Engineer: The target is an AraC family ligand binding domain-containing protein from Mycobacterium tuberculosis: MSENSHHRLATTSLTLPPGARIERHRHPSHQIVYPSAGAVSVTTHAGTWITPVNRAIWIPAGCWHQHKFHGHTQFHGVALDPQRYRGGPATPTVLAVNPLMRELIIACSVSYTHL

The starting nanobody, numbered sequentially along its chain: QVQLQESGGGLVQAGGSLRLSCAASGNIDNIEEIGWYRQAPGKEREFVAGIKRSGGTEYADSVKGRFTISRDNAKNTVYLQMNSLKPEDTAVYYCAVRERNRWLGVYIYYYWGQGTQVTVSS

Predicted complex (target, then binder):
Amino acid sequence: MSENSHHRLATTSLTLPPGARIERHRHPSHQIVYPSAGAVSVTTHAGTWITPVNRAIWIPAGCWHQHKFHGHTQFHGVALDPQRYRGGPATPTVLAVNPLMRELIIACSVSYTHL
Amino acid sequence: QVQLQESGGGLVQAGGSLRLSCAASGNIDNIEEIGWYRQAPGKEREFVAGIKRSGGTEYADSVKGRFTISRDNAKNTVYLQMNSLKPEDTAVYYCAVRERNRWLGVYIYYYWGQGTQVTVSS
């Protein structure tokens, strides 16, 4: 039985057309942004990153950011409570995403625990 | 797919008025909110006004009292009445379909028009 628990990870999965945008915002959680299809750009005070399907971006808690989508995109967001997850980069950081990590991100963001 | 087409832009003297139209077509049955945005040269696109299907409205502080957004659901058209125009209002005006994502707590802007130029001369 799969279960989506508010005590583990807060996740979202969105299907977005080309040209879509998520407005500038911040929140108190760390965030991992990953496109399983398409590409997403992330703009912060430190610059703009474009993440294709083999990359994700880490956005530290409290960091102002916005997203733009340049093609049909499957957007996955994973939010991590900084009180529970104290590791991780202090600045926006691009992460490599291997095939195992890709499948884990997708599985978590569609609210299922496999196995 | 949703197509948005703006019209009604042009050149106007400061203190004048313009009315912009945003006509929506395509798969429009589920559109809840349409908003107006503007982008001056060298600046980022900024929110101007938004309207819900129910008629609820929101305005940027810079345009409150001067601009009025309205919606004709039968024509699938949203209007922006712009009065007391200032040179600072000079920009390309875009309409967009947006939804507030309850999980993220922010707006997602799904579709954009091609834009209409508004130029306010002093």
């Amino acid at each position: 039985m799969s279960e989506n628990s508010h005590h583990r990870l807060a996740t979202t999965s969105l299907t977005l057309p080309p040209g879509a945008r998520i407005e500038r915002h911040r929140h108190p959680s760390h965030q991992i942004v990953y496109p399983s299809a398409g590409a997403v750009s992330v703009t912060t005070h430190a610059g703009t990153w474009i993440t294709p399907v083999n990359r994700a971006i880490w956005i530290p808690a409290g960091c102002w950011h916005q997203h733009k989508f340049h093609g049909h995109t499957q957007f996955h967001g994973v939010a991590l409570d900084p009180q529970r997850y104290r590791g991780g980069p202090a600045t926006p950081t691009v992460l490599a995403v291997n095939p195992l990590m890709r499948e884990l991100i997708i599985a978590c963001s569609v609210s299922y625990t496999h196995l | 797919q949703v197509q948005l087409q703006e019209s009604g832009g042009g050149l106007v003297q400061a203190g004048g008025s313009l009315r912009l139209s945003c006509a929506a077509s395509g798969n429009i049955d589920n559109i809840e909110e349409i908003g107006w945005y503007r982008q001056a040269p060298g600046k980022e696109r900024e929110f101007v006004a938004g309207i819900k299907r129910s008629g609820g409205t929101e305005y940027a502080d810079s345009v409150k009292g001067r601009f009025t957004i309205s919606r004709d659901n039968a024509k699938n058209t949203v209007y922006l009445q712009m009065n007391s125009l200032k040179p600072e209002d000079t920009a390309v005006y875009y309409c967009a379909v947006r939804e507030r994502n309850r999980w993220l707590g922010v707006y997602i802007y799904y579709y954009w028009g091609q834009g209409t130029q508004v130029t306010v001369s002093s």

Analyst: Every structure and outcome here is computed, with no experimental confirmation.

Engineer: In the binder's CDR3 loop, Y109 hydrogen-bonds to target R21 and E23, while Y110 lies against target L16 and P17. Which way, if any, do Y109->W and Y110->D move predicted binding?

Analyst: Sharply downward from the starting design, our reference. No reliable complex emerges. Burying aspartate against nonpolar residues may be costly, though tryptophan's bulk could contribute.

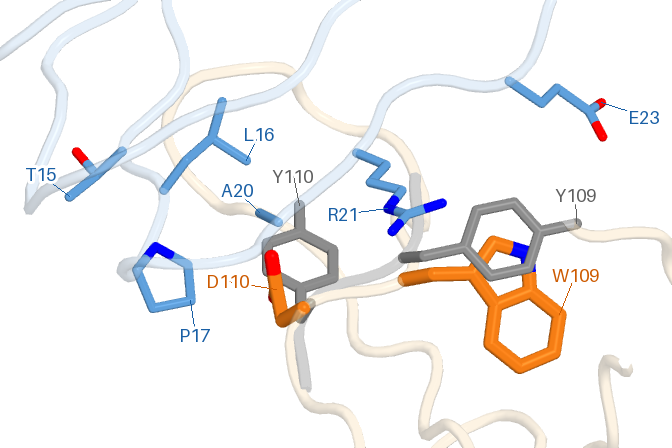
Y109->W and Y110->D overlaid on the reference pose near target L16, P17, R21 and E23, with old side chains gray, new ones orange and target residues blue. Each close-up shows one of several predicted models, with close polar atoms joined by dashes; the text counts only contacts that most of the models share.

Engineer: Binder L104 touches target I22. Is a variant with L104->D and Y109->D predicted to bind worse than the reference?

Analyst: Yes, worse. D104 makes no lasting contact, and D109 keeps its backbone bond to target R21 but loses E23. Lost nonpolar contact and repulsion from E23 are both plausible causes.

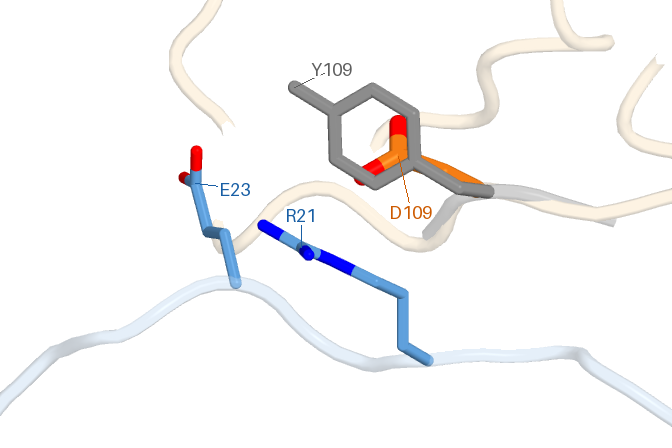
Y109->D beside target R21 and E23.

Engineer: Binder Y107 pairs backbones with target E23, and Y111 rests on target P17. Tell me if Y107->P with Y111->F compromises predicted binding.

Analyst: Yes, severely, leaving no dependable pose. Proline lacks a backbone NH, so it probably disrupts that pairing.

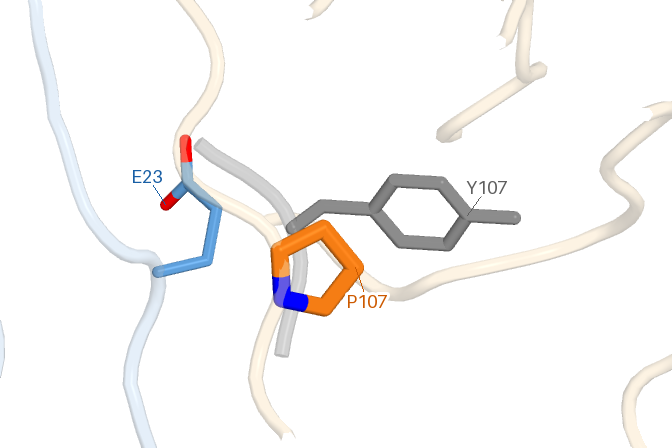
Y107->P beside target E23.

Engineer: Take binder Y109, bonded to target R21 and E23, and Y111, on target P17. Can Y109->L with Y111->H out-bind the reference?

Analyst: No, it's a predicted tie. L109 keeps the R21 backbone bond and still touches E23, while H111 retains P17. Tyrosine's hydrogen bond to E23 looks dispensable.

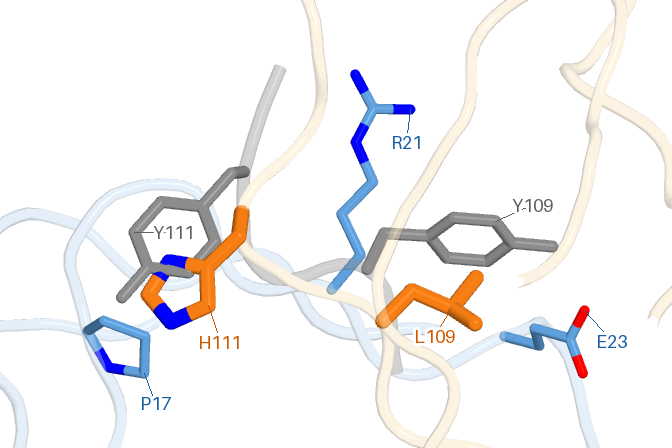
Y109->L and Y111->H with target P17, R21 and E23.

Engineer: Binder W103 covers target A10 to T12 and A79, bonding to T11's backbone, while I108 contacts target L14 and I22. How does binding shift, if at all, with W103->P and I108->V?

Analyst: The prediction drops steeply, with no credible pose. Proline may distort the loop, and shorter valine may underfill the nonpolar patch.

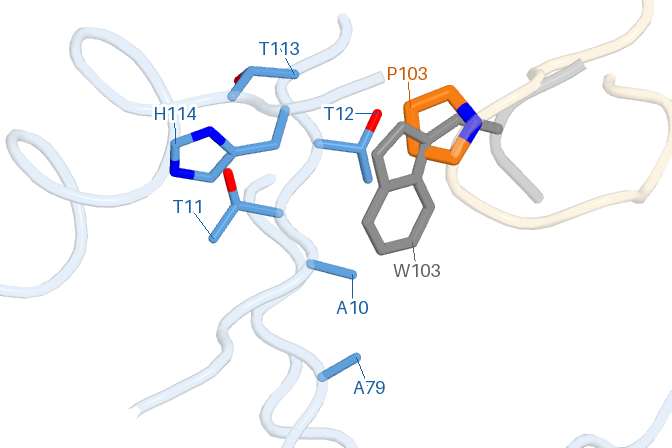
W103->P near target A10, T11, T12 and A79.

Engineer: Give me a call on Y109->D with Y110->M, replacing the tyrosines at target R21/E23 and L16/P17: keep, cut, or indifferent?

Analyst: Cut; predicted binding is far worse and the placement uncertain. The earlier D109 variant still docks, hinting that Y110's ring matters, though that variant also changes position 104.

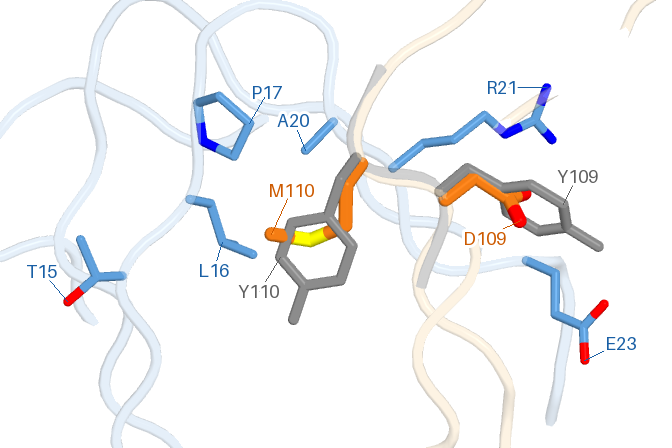
Y109->D and Y110->M near target L16, P17, R21 and E23.

Engineer: Where do Y107->N and Y111->F, at the contacts with target E23 and P17 respectively, take predicted binding?

Analyst: Downward. N107 keeps the backbone pairing and adds a hydrogen bond to E23, while F111 still meets P17. The contacts don't explain the decline.

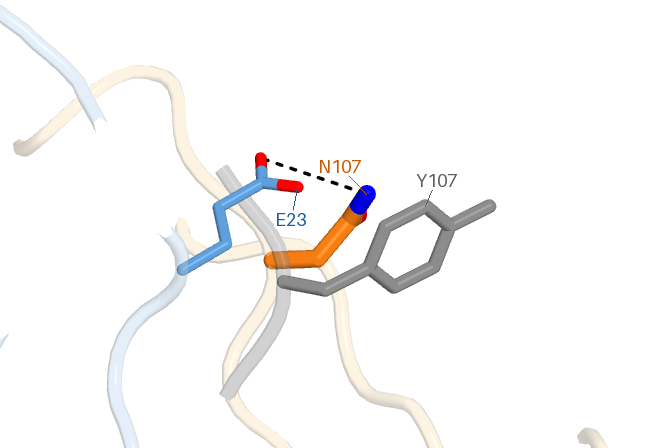
Y107->N beside target E23.

Engineer: Is predicted binding worse with I108->E, at target L14 and I22, plus Y109->D, at target R21 and E23?

Analyst: Yes, far worse, and no convincing complex forms. One acid would face nonpolar residues and the other acidic E23, both likely unfavorable.

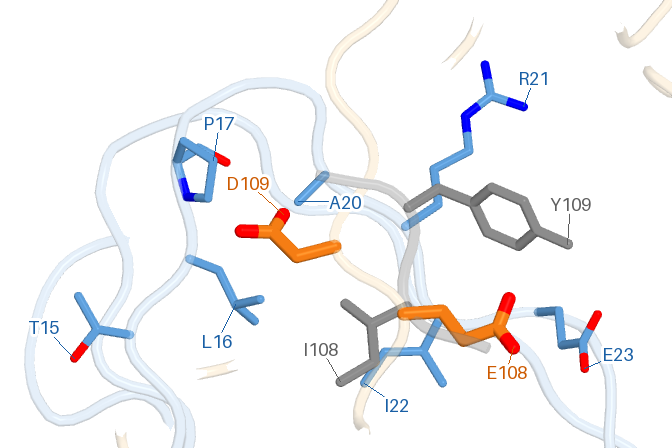
I108->E and Y109->D overlaid on the reference pose near target L16, R21, I22 and E23.

Engineer: Binder Y107 and Y109 both lean on target E23. Do Y107->H and Y109->A compromise binding?

Analyst: No, they strengthen it in the prediction, making this the reference. Both keep their backbone pairings. Binder R98 gains a salt bridge and framework Y37 a hydrogen bond to E23, while framework E44 bonds to target Q66. Smaller side chains may let these partners approach.

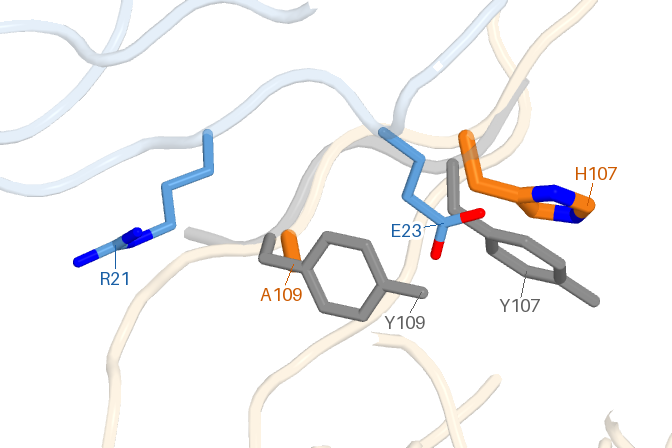
Y107->H and Y109->A with target R21 and E23.

Engineer: Binder A109 holds target R21's backbone, and Y110 now touches target P17 and A20. Can A109->G with Y110->F beat the new reference?

Analyst: No, it's predicted to fall far short, without a trustworthy pose. Glycine may loosen the paired strand, or tyrosine's hydroxyl may matter.

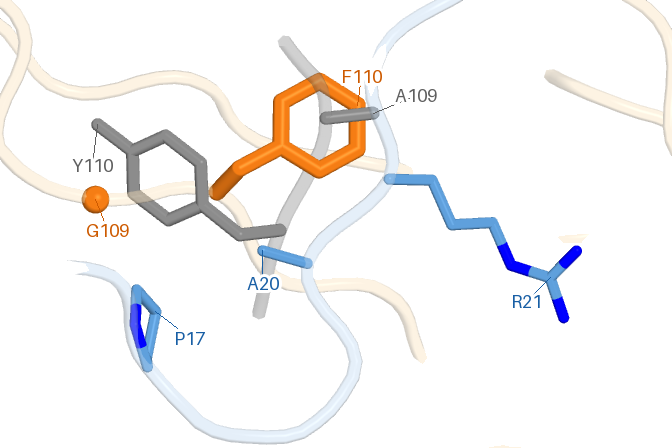
A109->G and Y110->F overlaid on the reference pose near target P17, A20 and R21.

Engineer: Binder R102 has no regular target partner, while I108 now sits against target L16 and I22. How does binding shift with R102->L and I108->R?

Analyst: Far downward in the prediction, with docking unresolved. A long, charged arginine probably suits that nonpolar patch poorly.

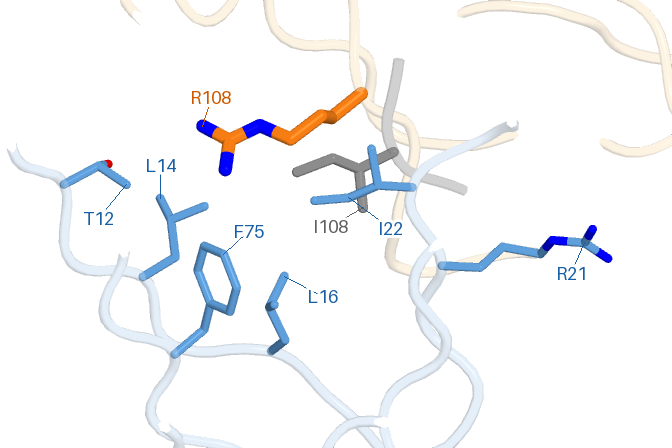
I108->R among target L14, L16, I22 and F75.

Engineer: Binder N101 grazes target L14, and A109 pairs with target R21. Keep, cut, or indifferent on N101->M with A109->S?

Analyst: Indifferent; predicted binding is flat, so the reference stands. M101 settles against L14 and S109 keeps the backbone bond, but binder W103 and L104 exchange some contacts for others, perhaps offsetting any gain.

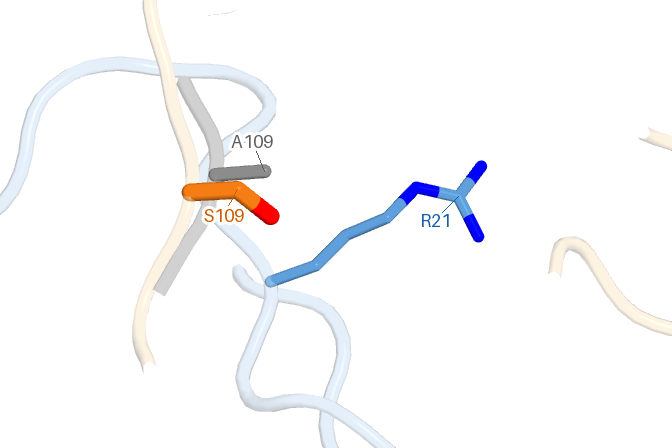
A109->S beside target R21.

Engineer: Binder R100 has no stable contact, whereas W103 spans target L9 to T12, Q31 and G77 to A79. Which way do R100->Y and W103->R move predicted binding?

Analyst: Upward, and both carry forward. Y100 stays unengaged. R103 keeps only the T11 backbone bond and T12 contact, while binder L104 moves from target I22 to T12 and F75. Removing tryptophan may let the loop settle better, though neither substitution is isolated.

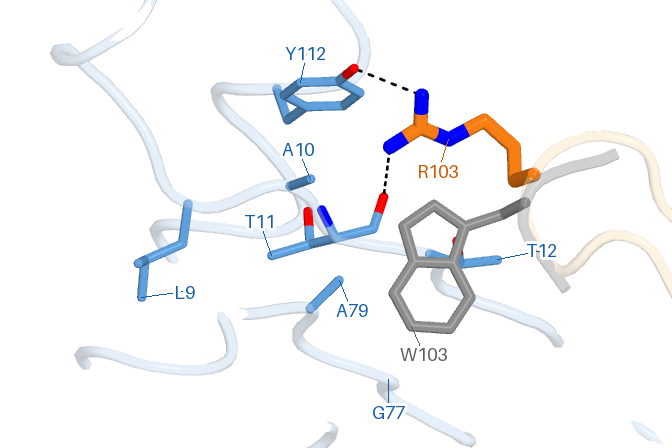
W103->R near target A10, T11, T12 and A79.

Engineer: In CDR1, binder I31 and E32 make no sustained target contact. Is I31->R with E32->D predicted to be worse than this reference?

Analyst: No, it's better, and becomes the reference. Neither new residue engages the target, but binder R103 gains backbone pairing with target A10. Any effect is presumably indirect; the contacts don't show how.

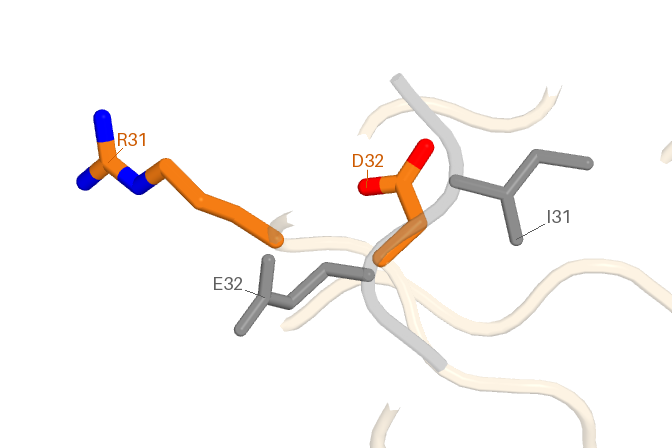
I31->R and E32->D, with the old binder overlaid on the new pose and no target residue close enough to draw.

Engineer: Binder I108 meets target L16 and I22, and A109 pairs with target R21. Tell me if I108->F with A109->F compromises predicted binding.

Analyst: Yes, badly; no pose is well supported. The rings may crowd this stretch, although the starting design accommodates tyrosine at 109.

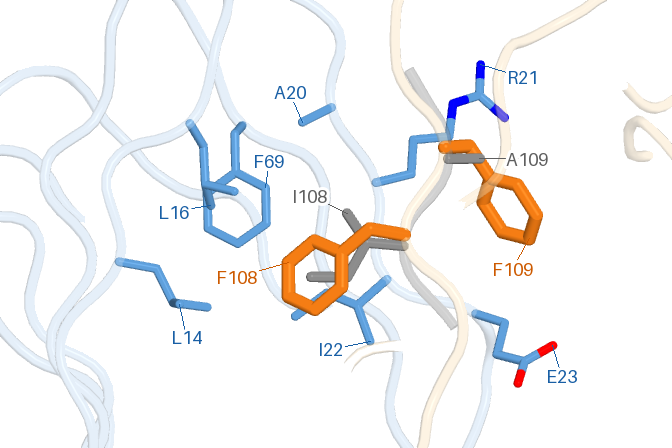
I108->F and A109->F near target L14, L16, R21, I22 and E23.

Engineer: Can L104->K, at target T12 and F75, plus I108->T, at target L16 and I22, out-bind the reference?

Analyst: No, the prediction is far weaker, and the binder shifts. K104 retains only T12, T108 merely brushes its neighbors, and binder R103 loses its pairing with target A10. Polar side chains likely serve this greasy surface poorly.

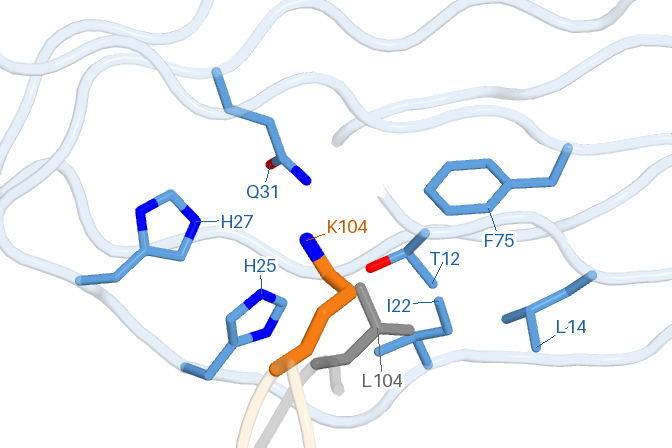
L104->K near target T12, I22 and F75.

Engineer: Binder R98 forms a salt bridge with target E23, and H107 pairs with that residue's backbone. How does predicted binding shift with R98->Q and H107->K?

Analyst: Downward, with an altered pose. Q98 disengages, K107 only skims target I22, and binder Y37 loses its E23 bond. Lysine apparently cannot make up for the disrupted network around E23.

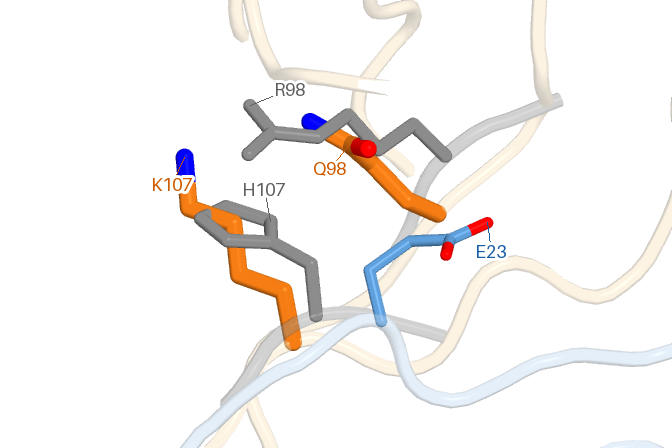
R98->Q and H107->K near target E23.

Engineer: Binder L104 contacts target T12 and F75, and Y110 target P17 and A20. Your call on L104->A with Y110->L?

Analyst: Cut; predicted binding worsens. A104 only grazes target L9 and T12, while L110 keeps P17 but loses A20. Both probably cover too little surface.

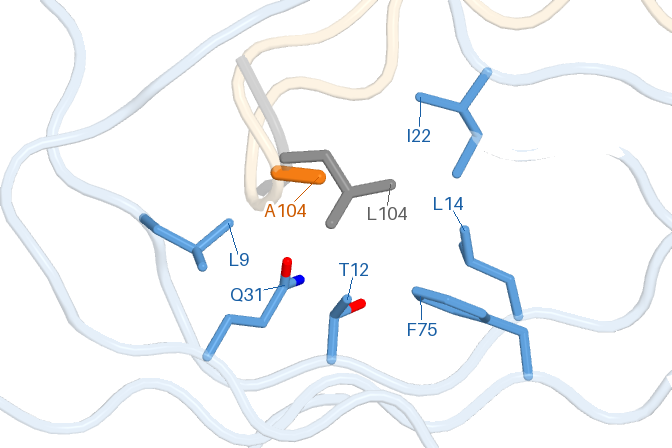
L104->A near target L9, T12 and F75.

Engineer: Which design is best overall?

Analyst: The one carrying I31->R, E32->D, R100->Y, W103->R, Y107->H and Y109->A, with a confidently modelled interface and far better predicted binding than the start: QVQLQESGGGLVQAGGSLRLSCAASGNIDNRDEIGWYRQAPGKEREFVAGIKRSGGTEYADSVKGRFTISRDNAKNTVYLQMNSLKPEDTAVYYCAVREYNRRLGVHIAYYWGQGTQVTVSS

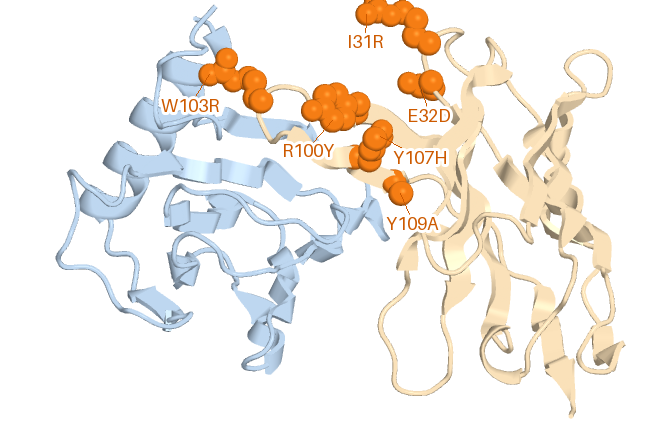
The final complex, with the target pale blue, the binder pale orange and side chains differing from the start as orange spheres.

Engineer: What does this target want from a binder?

Analyst: The predictions favor a CDR3 that pairs backbones with target R21 and E23 through binder positions 109 and 107. Alanine at 109 with histidine at 107 does well, alongside R98 and Y37 engaging target E23. They also favor aliphatic L104 against target T12 and F75, I108 against target L16 and I22, and Y110 over target P17 and A20. Arginine suits 103, bonding to the backbone of target A10 and T11.

Every variant replacing L104, I108 or Y110 fares worse, as does each with proline at 103 or 107, or aspartate or glycine at 109. The predictions argue against these changes, though substitutions always come in pairs, so individual blame remains an inference.